Biochemist: Which surface does this antibody Fv cover on its target, a C-type lysozyme inhibitor domain-containing protein from Alphaproteobacteria?

Target: MNHRQAAIFAVVLVAGTLAGRSQASAQSTFRNYRCADGTQFIVGFFQYDSRAHLQLDGKAVTLLKRLTVSGSRYSGGGVTLRITKAGLATLKHATRPATACELA

Starting antibody: VH: QVQLVQSGAEVKKPGSSVKVSCKASGYTFSVSAISWVRQAPGQGLEYLGIIHPVFDVTNYNEKFKGRVTITADKSTSTAYMELSSLRSEDTAVYYCARSEVSSRILLQPFDVWGQGTMVTVSS VL: DVVMTQSPLSLPVTLGQPASISCRSSQSLVDSNGNTFLYWFQQRPGQSPRRLIYEASKRDSGVPDRFSGSGSGTDFTLKISRVEAEDVGVYYCMQSIGKSYTFGQGTKLEIK

Predicted starting complex, target first:
Amino acid sequence: MNHRQAAIFAVVLVAGTLAGRSQASAQSTFRNYRCADGTQFIVGFFQYDSRAHLQLDGKAVTLLKRLTVSGSRYSGGGVTLRITKAGLATLKHATRPATACELA
Amino acid sequence: QVQLVQSGAEVKKPGSSVKVSCKASGYTFSVSAISWVRQAPGQGLEYLGIIHPVFDVTNYNEKFKGRVTITADKSTSTAYMELSSLRSEDTAVYYCARSEVSSRILLQPFDVWGQGTMVTVSS
Amino acid sequence: DVVMTQSPLSLPVTLGQPASISCRSSQSLVDSNGNTFLYWFQQRPGQSPRRLIYEASKRDSGVPDRFSGSGSGTDFTLKISRVEAEDVGVYYCMQSIGKSYTFGQGTKLEIK
């Protein structure tokens, strides 16, 4: 049974009324990426949370999920992350051109 | 050998705060999560919250919302739990526990536990 | 919150006999990828908890093979095929699929 739409709707309303504090579920998945330009980063996805959480250049960055035709796209703070269904990624960091990334 | 070593026992007055430390060794601290779980005398286990130091992301049990704060210092591989506005019913052993990512994908909770810290709240 | 209900809460067992502990959740612990978020912990008297079983049925390293976990969905069981003296303690199930982790009430295993 899948009631994620109702839970997501309720969570969005509560999150929108809280003092801007980010709250993710306790359960998560992590992926390590290595990029063609030498960048390495870790991205975390948390249950009941549509955001992507990155550590990039020693700093934590939170990216919002954006509409896309296929795969998934996340952006925020001048960073864009695109991930295909196969797990390949493209990272655009504000100070660098886009780079192709593979699961490490 | 993965190890979590906690700070010593504390006696506190009602209304005060307590901060318990949990020092990790034997693994890469930043890529695992640290949780806090408590156990009142003769009672069961109760989850307080979790921190993911790599992302500085936390989750708290709603029962303790506003009273518990979990932080981490990556430079010392130490996690902290602070509980404020203490009451006698907060008397418990407080444990930290590690969660590790299985096969680099899914977080698996509480594979290593600290020795526990007794916090006694009495006037 | 996901409610975890254990039975029995007290389990006296004759040394060498099997033991079985039931855990029921208020909602399914299986996600859309087929992962099962059910865990079993043992707490011996005076000690910290120790994880025995992860993902409902997988034994942690160093856990004797007389311990086994089974079940799916909302109903789970921990079995000890032949109880030994060192098995005395309290056993907890726990779920990690909800927004917060929750434990069952615990089952106290004692030797008769």
């Amino acid at each position: 049974m899948n009631h994620r739409q109702a839970a997501i709707f309720a969570v969005v309303l509560v999150a929108g009324t809280l003092a801007g504090r980010s709250q993710a579920s306790a359960q998560s998945t992590f992926r390590n990426y290595r990029c063609a330009d030498g960048t390495q980063f870790i991205v975390g996805f948390f249950q009941y949370d549509s955001r992507a959480h990155l550590q990039l250049d020693g700093k934590a960055v939170t990216l919002l999920k954006r509409l896309t035709v296929s795969g998934s796209r996340y952006s925020g703070g001048g960073v864009t992350l695109r991930i295909t269904k196969a797990g390949l990624a493209t990272l655009k960091h504000a100070t660098r051109p886009a780079t192709a990334c593979e699961l490490a | 050998q993965v190890q979590l070593v906690q700070s010593g026992a504390e006696v506190k007055k009602p209304g005060s705060s307590v901060k318990v430390s949990c020092k990790a060794s034997g693994y890469t601290f930043s890529v695992s999560a640290i949780s806090w779980v408590r156990q009142a005398p003769g009672q069961g286990l109760e989850y307080l919250g979790i921190i993911h130091p790599v992302f500085d992301v936390t989750n708290y049990n709603e029962k303790f919302k506003g009273r518990v704060t979990i932080t981490a210092d990556k430079s010392t591989s130490t996690a902290y739990m602070e509980l404020s506005s203490l009451r006698s019913e907060d008397t418990a052993v407080y444990y930290c526990a590690r969660s590790e990512v299985s096969s680099r994908i899914l977080l698996q909770p509480f594979d290593v536990w600290g020795q526990g810290t007794m916090v006694t709240v009495s006037s | 919150d996901v409610v975890m209900t254990q039975s029995p809460l007290s389990l006296p067992v004759t040394l060498g006999q099997p033991a079985s502990i039931s855990c029921r959740s208020s909602q399914s612990l299986v996600d859309s990828n087929g992962n099962t978020f059910l865990y079993w912990f043992q707490q011996r008297p005076g000690q910290s908890p120790r994880r025995l079983i992860y993902e409902a049925s997988k034994r942690d390293s160093g856990v004797p093979d007389r311990f086994s976990g089974s079940g799916s969905g909302t109903d789970f069981t921990l079995k000890i095929s032949r109880v030994e003296a060192e098995d005395v303690g309290v056993y907890y199930c726990m779920q990690s699929i909800g927004k917060s982790y929750t434990f069952g009430q615990g089952t106290k295993l004692e030797i008769k």

Structural biologist: It covers a sheet face bearing F30 and F46, plus the nearby stretch around Q27. Antibody residues are marked VH or VL and numbered sequentially along each chain; unmarked residues are the target's. Every structure and binding outcome here comes from prediction, not measurement.

Biochemist: What does the first step, VH L106I with VL S32G, do?

Structural biologist: VH L106 grazes Q27, S28 and T29, while VL S32 has no consistent contact. Predicted binding is essentially unchanged, so the starting design stays. The pose shifts, but both positions remain peripheral, which may explain the tolerance.

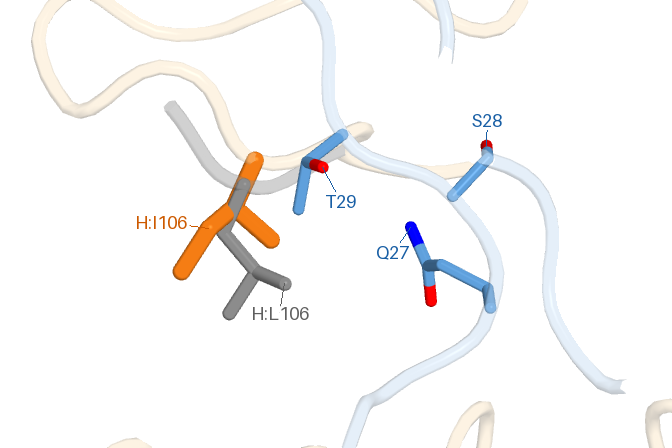
VH L106I beside Q27, S28 and T29, with the old side chain gray, the new one orange and target residues blue. Throughout, dashed lines are the polar contacts of just the one model drawn; the text follows the consensus of the predictions, so the two can differ.

Biochemist: And VL K99Y with VL Y101I?

Structural biologist: Both original residues hydrogen-bond to the A26 backbone, and VL K99 rests against Y48. The prediction comes out about level, and neither mutation is kept. In a shifted pose, VL Y99 meets S25 and Y48 and VL I101 meets A26, perhaps offsetting the lost bonds.

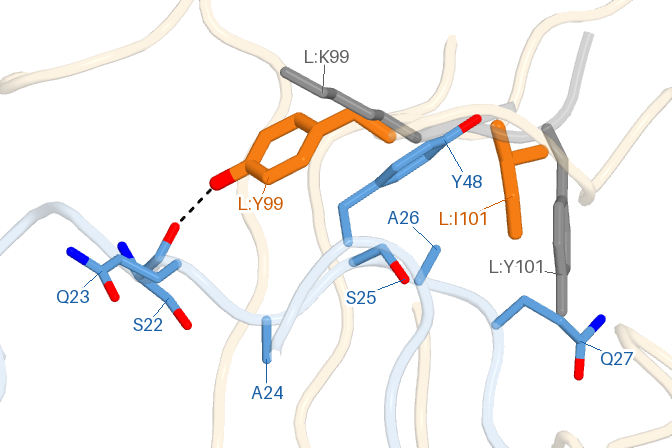
VL K99Y and VL Y101I near S25, A26 and Y48.

Biochemist: What about VH V54F with VH I105A?

Structural biologist: VH V54 touches Q55, and VH I105 pairs backbones with F30. The variant is predicted to bind more weakly. Its placement is too uncertain to show why.

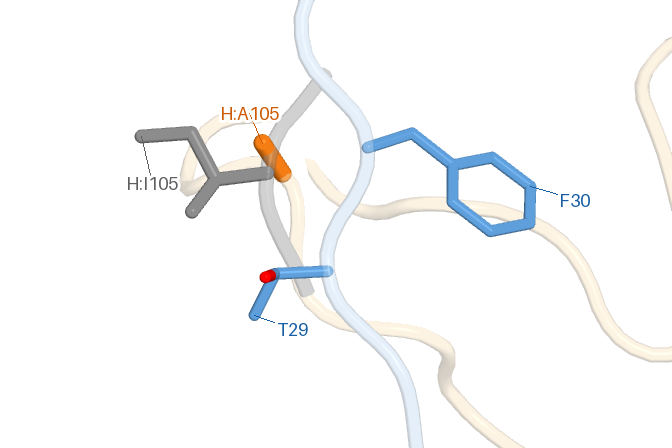
VH I105A near T29 and F30, overlaid on the earlier pose.

Biochemist: How does VL Y101W fare?

Structural biologist: This CDR-L3 tyrosine lies against A26 and bonds to its backbone. Tryptophan is predicted to stabilize the complex, giving the best design so far. It hydrogen-bonds to Q47, and the pose moves, bringing VH L107 against Q27 and F30, and VL D31 against A26. The benefit probably involves this wider reseating as well as the new bond.

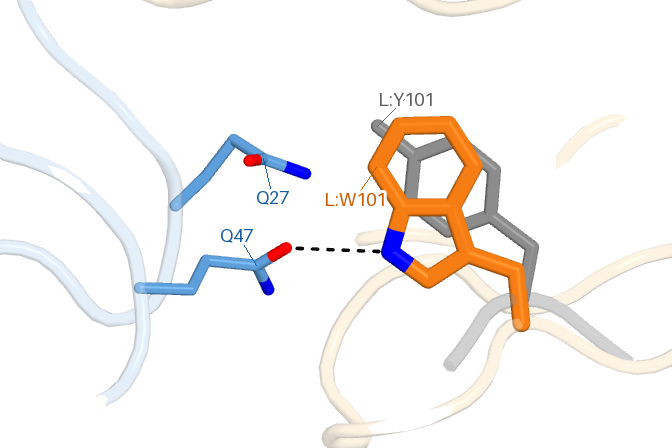
VL Y101W with Q27 and Q47, the previous binder overlaid on the new pose.

Biochemist: On that background, what does VL G98E do?

Structural biologist: The glycine only brushes Q47 and Y48. The modelled interaction gets weaker, so glycine stays. Glutamate hydrogen-bonds to Y48, but the VL I97 backbone loses its bond to that residue, apparently a poor trade in this setting.

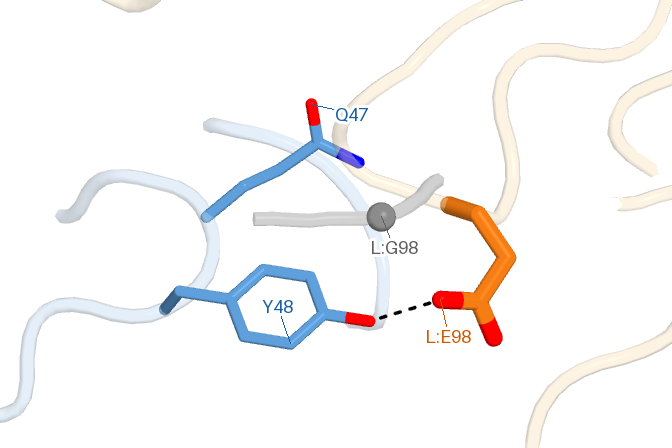
VL G98E beside Q47 and Y48.

Biochemist: And VL K99D with VL W101Y?

Structural biologist: The lysine leans on Y48, and the tryptophan bonds to Q47. This pair comes out far behind in the prediction. VL Y101 regains A26 as the pose shifts, VL D99 hardly reaches the target, and VH L107 loses packing against Q27, S28 and F30. Undoing the tryptophan likely contributes, though the aspartate's share is unknown.

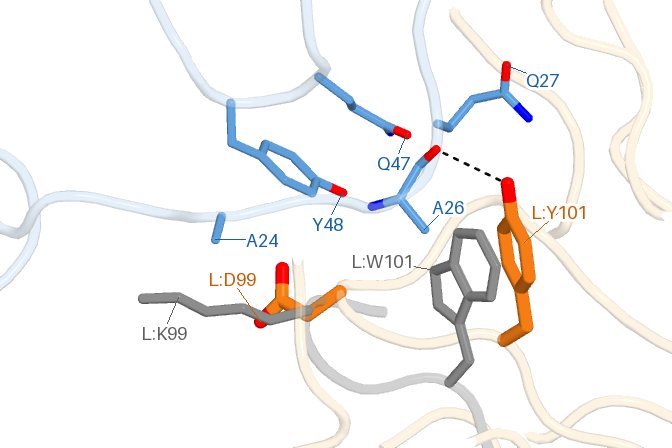
VL W101Y and VL K99D near A26, Q47 and Y48.

Biochemist: What happens in CDR-H3 with VH V101F, VH I105S and VH L107H?

Structural biologist: All three original residues contact F30. VH I105 also touches T29, while VH L107 touches Q27 and pairs backbones with S28. The combination is computed to be strongly unfavorable. Phenylalanine spreads over S28, T29 and F30, but serine and histidine both lose F30. Two polar replacements may cost more than the larger ring supplies.

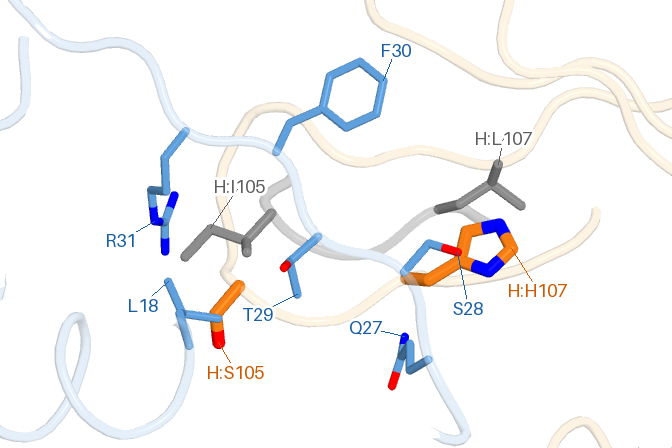
VH L107H and VH I105S near Q27, S28, T29 and F30.

Biochemist: What about VL S96H alone?

Structural biologist: The serine hydrogen-bonds to Q27 through its side chain, and to Q27 and Q47 through its backbone. Histidine is predicted to destabilize the complex greatly. Of those bonds it keeps only the backbone one to Q27, and neighboring packing on A26 and Q27 disappears, although VL G98 gains a bond to Q47. The ring probably fits poorly where this pose accommodates a small hydroxyl.

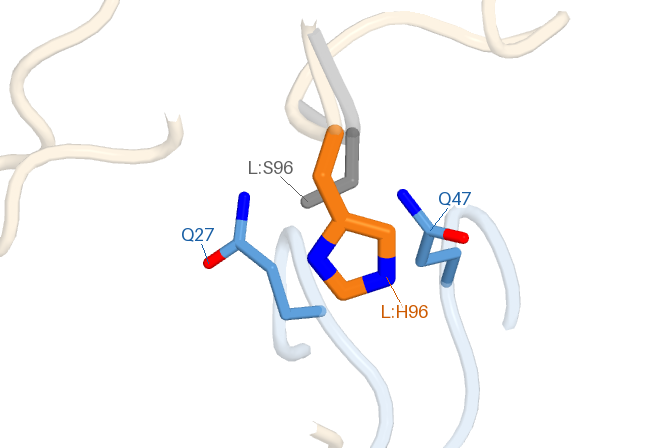
VL S96H with Q27 and Q47, the previous binder overlaid on the new pose.

Biochemist: And VL D31I, VL G98V and VL K99W together?

Structural biologist: The aspartate bonds to S25 and A26, the glycine skims Q47 and Y48, and the lysine contacts Y48. The modelled interaction gets much weaker. No reliable pose emerges, so contacts cannot explain the drop.

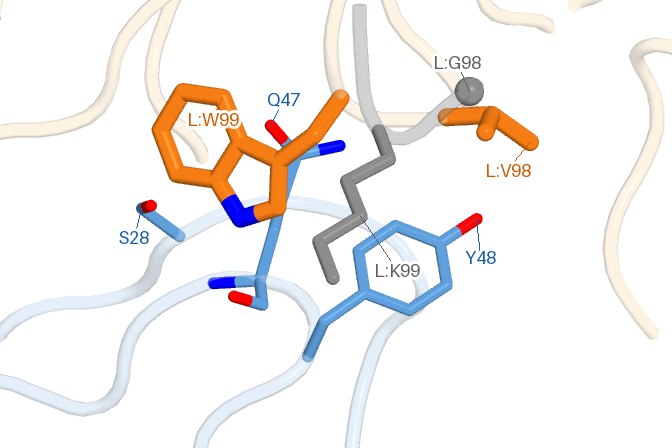
VL K99W and VL G98V near Q47 and Y48, overlaid on the earlier pose.

Biochemist: How about VH H52Y, VH L106V and VH L107I?

Structural biologist: VH H52 touches F46, VH L106 touches Q27, and VH L107 spans Q27, S28 and F30. This step comes out behind in the prediction. Tyrosine adds F30 and valine keeps Q27, but isoleucine holds only F30, and VL S96 loses its side-chain bond to Q27. Branching near the backbone at VH 107 may disturb the pairing with S28, though that mutation isn't isolated.

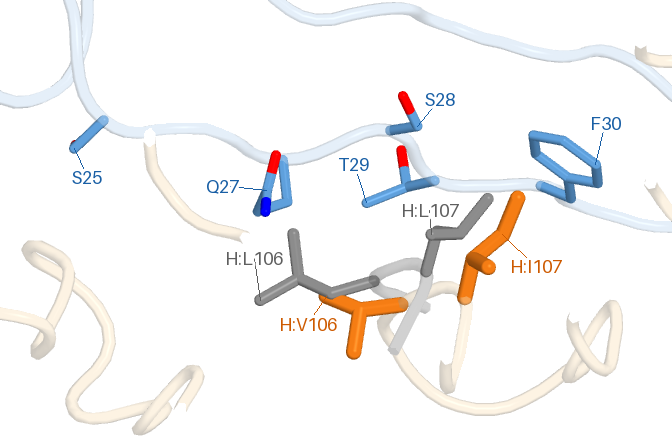
VH L107I and VH L106V near Q27, S28 and F30.

Biochemist: What follows from VH F55N with VL G98A?

Structural biologist: VH F55 nestles among F30, I42, V43, G44, F46, H53 and L54, whereas VL G98 makes only glancing contact. The variant is predicted to bind far more weakly. It has no dependable pose, but a small polar amide plausibly cannot replace a ring on that largely nonpolar patch. The alanine may contribute too.

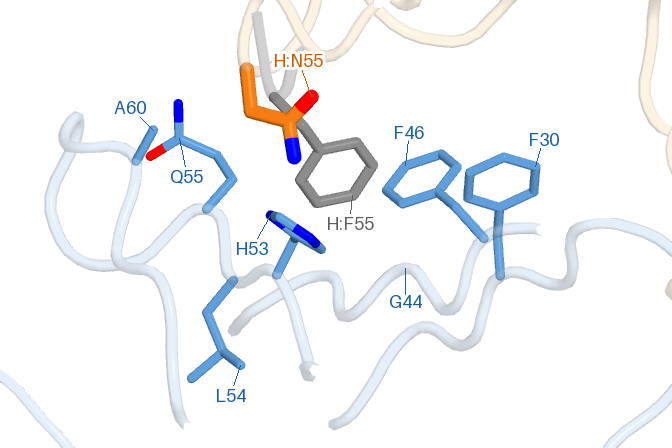
VH F55N among F30, G44, F46 and H53, overlaid on the earlier pose.

Biochemist: And VH L107T by itself?

Structural biologist: The leucine covers Q27, S28 and F30. Threonine is computed to be unfavorable. It adds hydrogen bonds to S28 but leaves F30, and the pose shifts. Those polar contacts seem not to repay the lost hydrophobic packing.

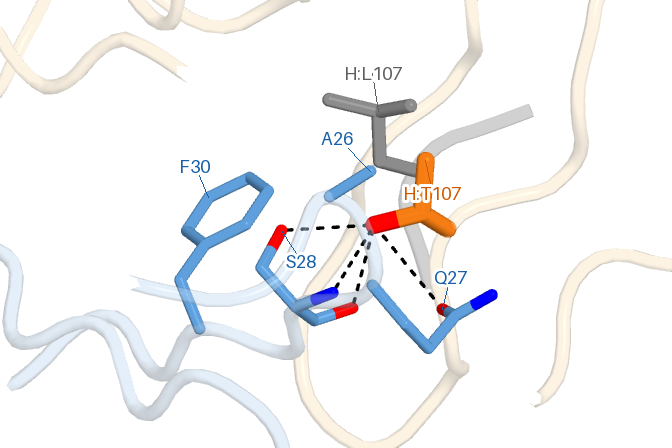
VH L107T beside Q27, S28 and F30.

Biochemist: What do VH H52S, VL S32N and VL S96R do?

Structural biologist: VH H52 contacts F46, VL S32 grazes R21, and VL S96 bonds to Q27 and Q47. In the prediction, this falls far behind the best design so far, still the one with only VL Y101W. The pose moves; VH S52 retains F46, VL N32 has no steady partner, and VL R96 keeps only the backbone bond to Q47. Losing Q27 may be part of the cost.

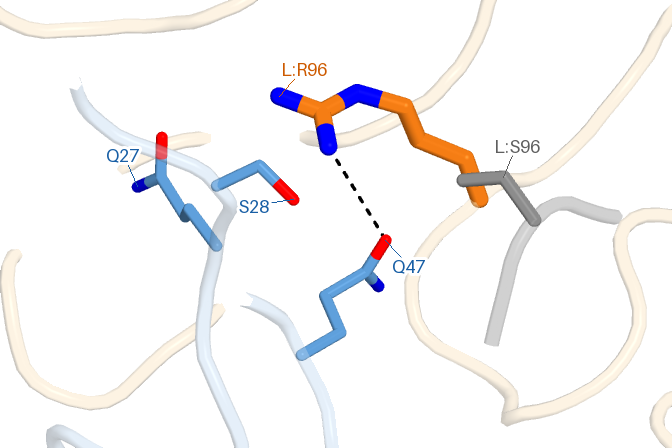
VL S96R near Q27, S28 and Q47.

Biochemist: What about VH H52Y, VH V54I and VL G98E?

Structural biologist: The histidine sits against F46, the valine against Q55, and the glycine just reaches Q47 and Y48. This variant is predicted to bind more tightly, and all three mutations carry forward. Tyrosine adds F30, isoleucine adds I42 and a backbone bond to Q55, and glutamate bonds to Y48. The pose shifts, giving CDR-L3 new backbone bonds to Q27 and Q47 while VH L107 releases Q27 and S28. Fuller coverage of the sheet is a plausible reason. The tyrosine and glutamate each appeared in variants predicted to be weaker, so context may matter, and no single mutation earns the credit.

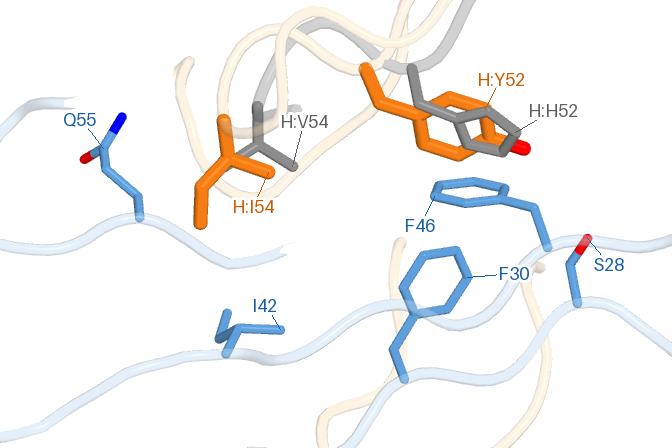
VH V54I and VH H52Y with F30, I42, F46 and Q55.

Biochemist: And VH N59I with VL S96Q?

Structural biologist: In this pose, the asparagine scarcely meets F46 and the serine only brushes Q27. The modelled interaction gets stronger, and both mutations are kept. Isoleucine settles against F46, while glutamine stays marginal at Q27. VH S103 gains R31 and VH R104 gains L103, though VH I105 loses its backbone bond to F30. Extra nonpolar packing may help, and VL 96 may accept a larger residue now that it is little engaged, but the effects aren't separated.

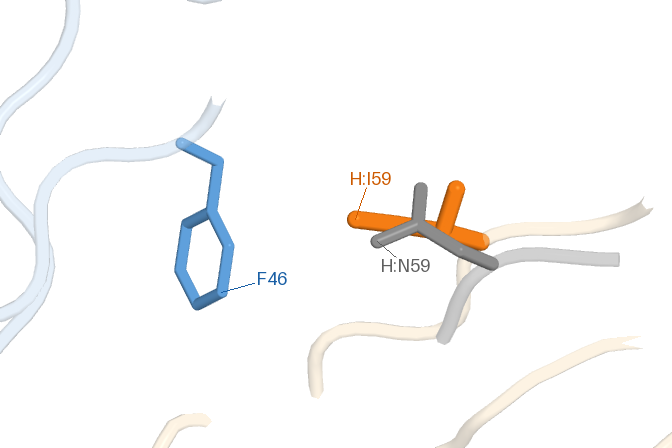
VH N59I beside F46.

Biochemist: Which design ranks highest overall?

Structural biologist: The one carrying VH H52Y, VH V54I, VH N59I, VL S96Q, VL G98E and VL Y101W. It is predicted to bind far more tightly than the start, with a confidently modelled interface.

Its sequence: VH: QVQLVQSGAEVKKPGSSVKVSCKASGYTFSVSAISWVRQAPGQGLEYLGIIYPIFDVTIYNEKFKGRVTITADKSTSTAYMELSSLRSEDTAVYYCARSEVSSRILLQPFDVWGQGTMVTVSS VL: DVVMTQSPLSLPVTLGQPASISCRSSQSLVDSNGNTFLYWFQQRPGQSPRRLIYEASKRDSGVPDRFSGSGSGTDFTLKISRVEAEDVGVYYCMQQIEKSWTFGQGTKLEIK

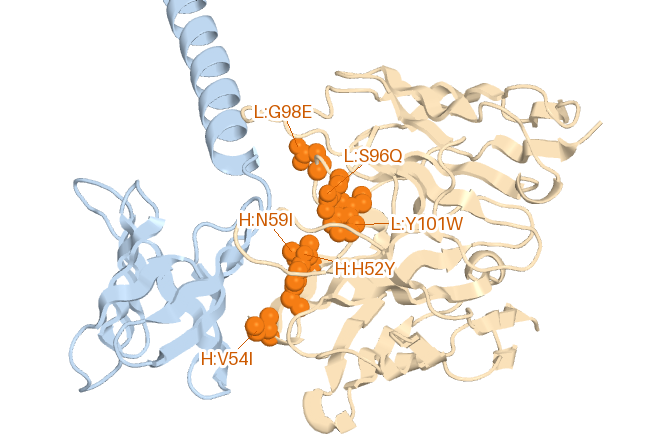
The whole final complex, with the target pale blue, the binder pale orange and side chains that differ from the start as orange spheres.

Biochemist: So what does this target want from a binder?

Structural biologist: The predictions favor hydrophobic coverage of F30, I42 and F46: aromatic rings at VH 52 and VH 55, surrounded by aliphatic side chains at VH 54, 57, 59, 101 and 107. Alongside, they favor tryptophan at VL 101, the only gain isolated by a single mutation, and CDR-L3 backbone bonds to Q27 and Q47. VL E98 and VL K99 meet Y48, although the glutamate comes out ahead only in combination.

They argue against polar replacements at VH 55 or VH 107, and against bulky residues at VL 96 while its serine bonds to Q27. An added hydrogen bond is not expected to help reliably when it displaces existing packing or another bond.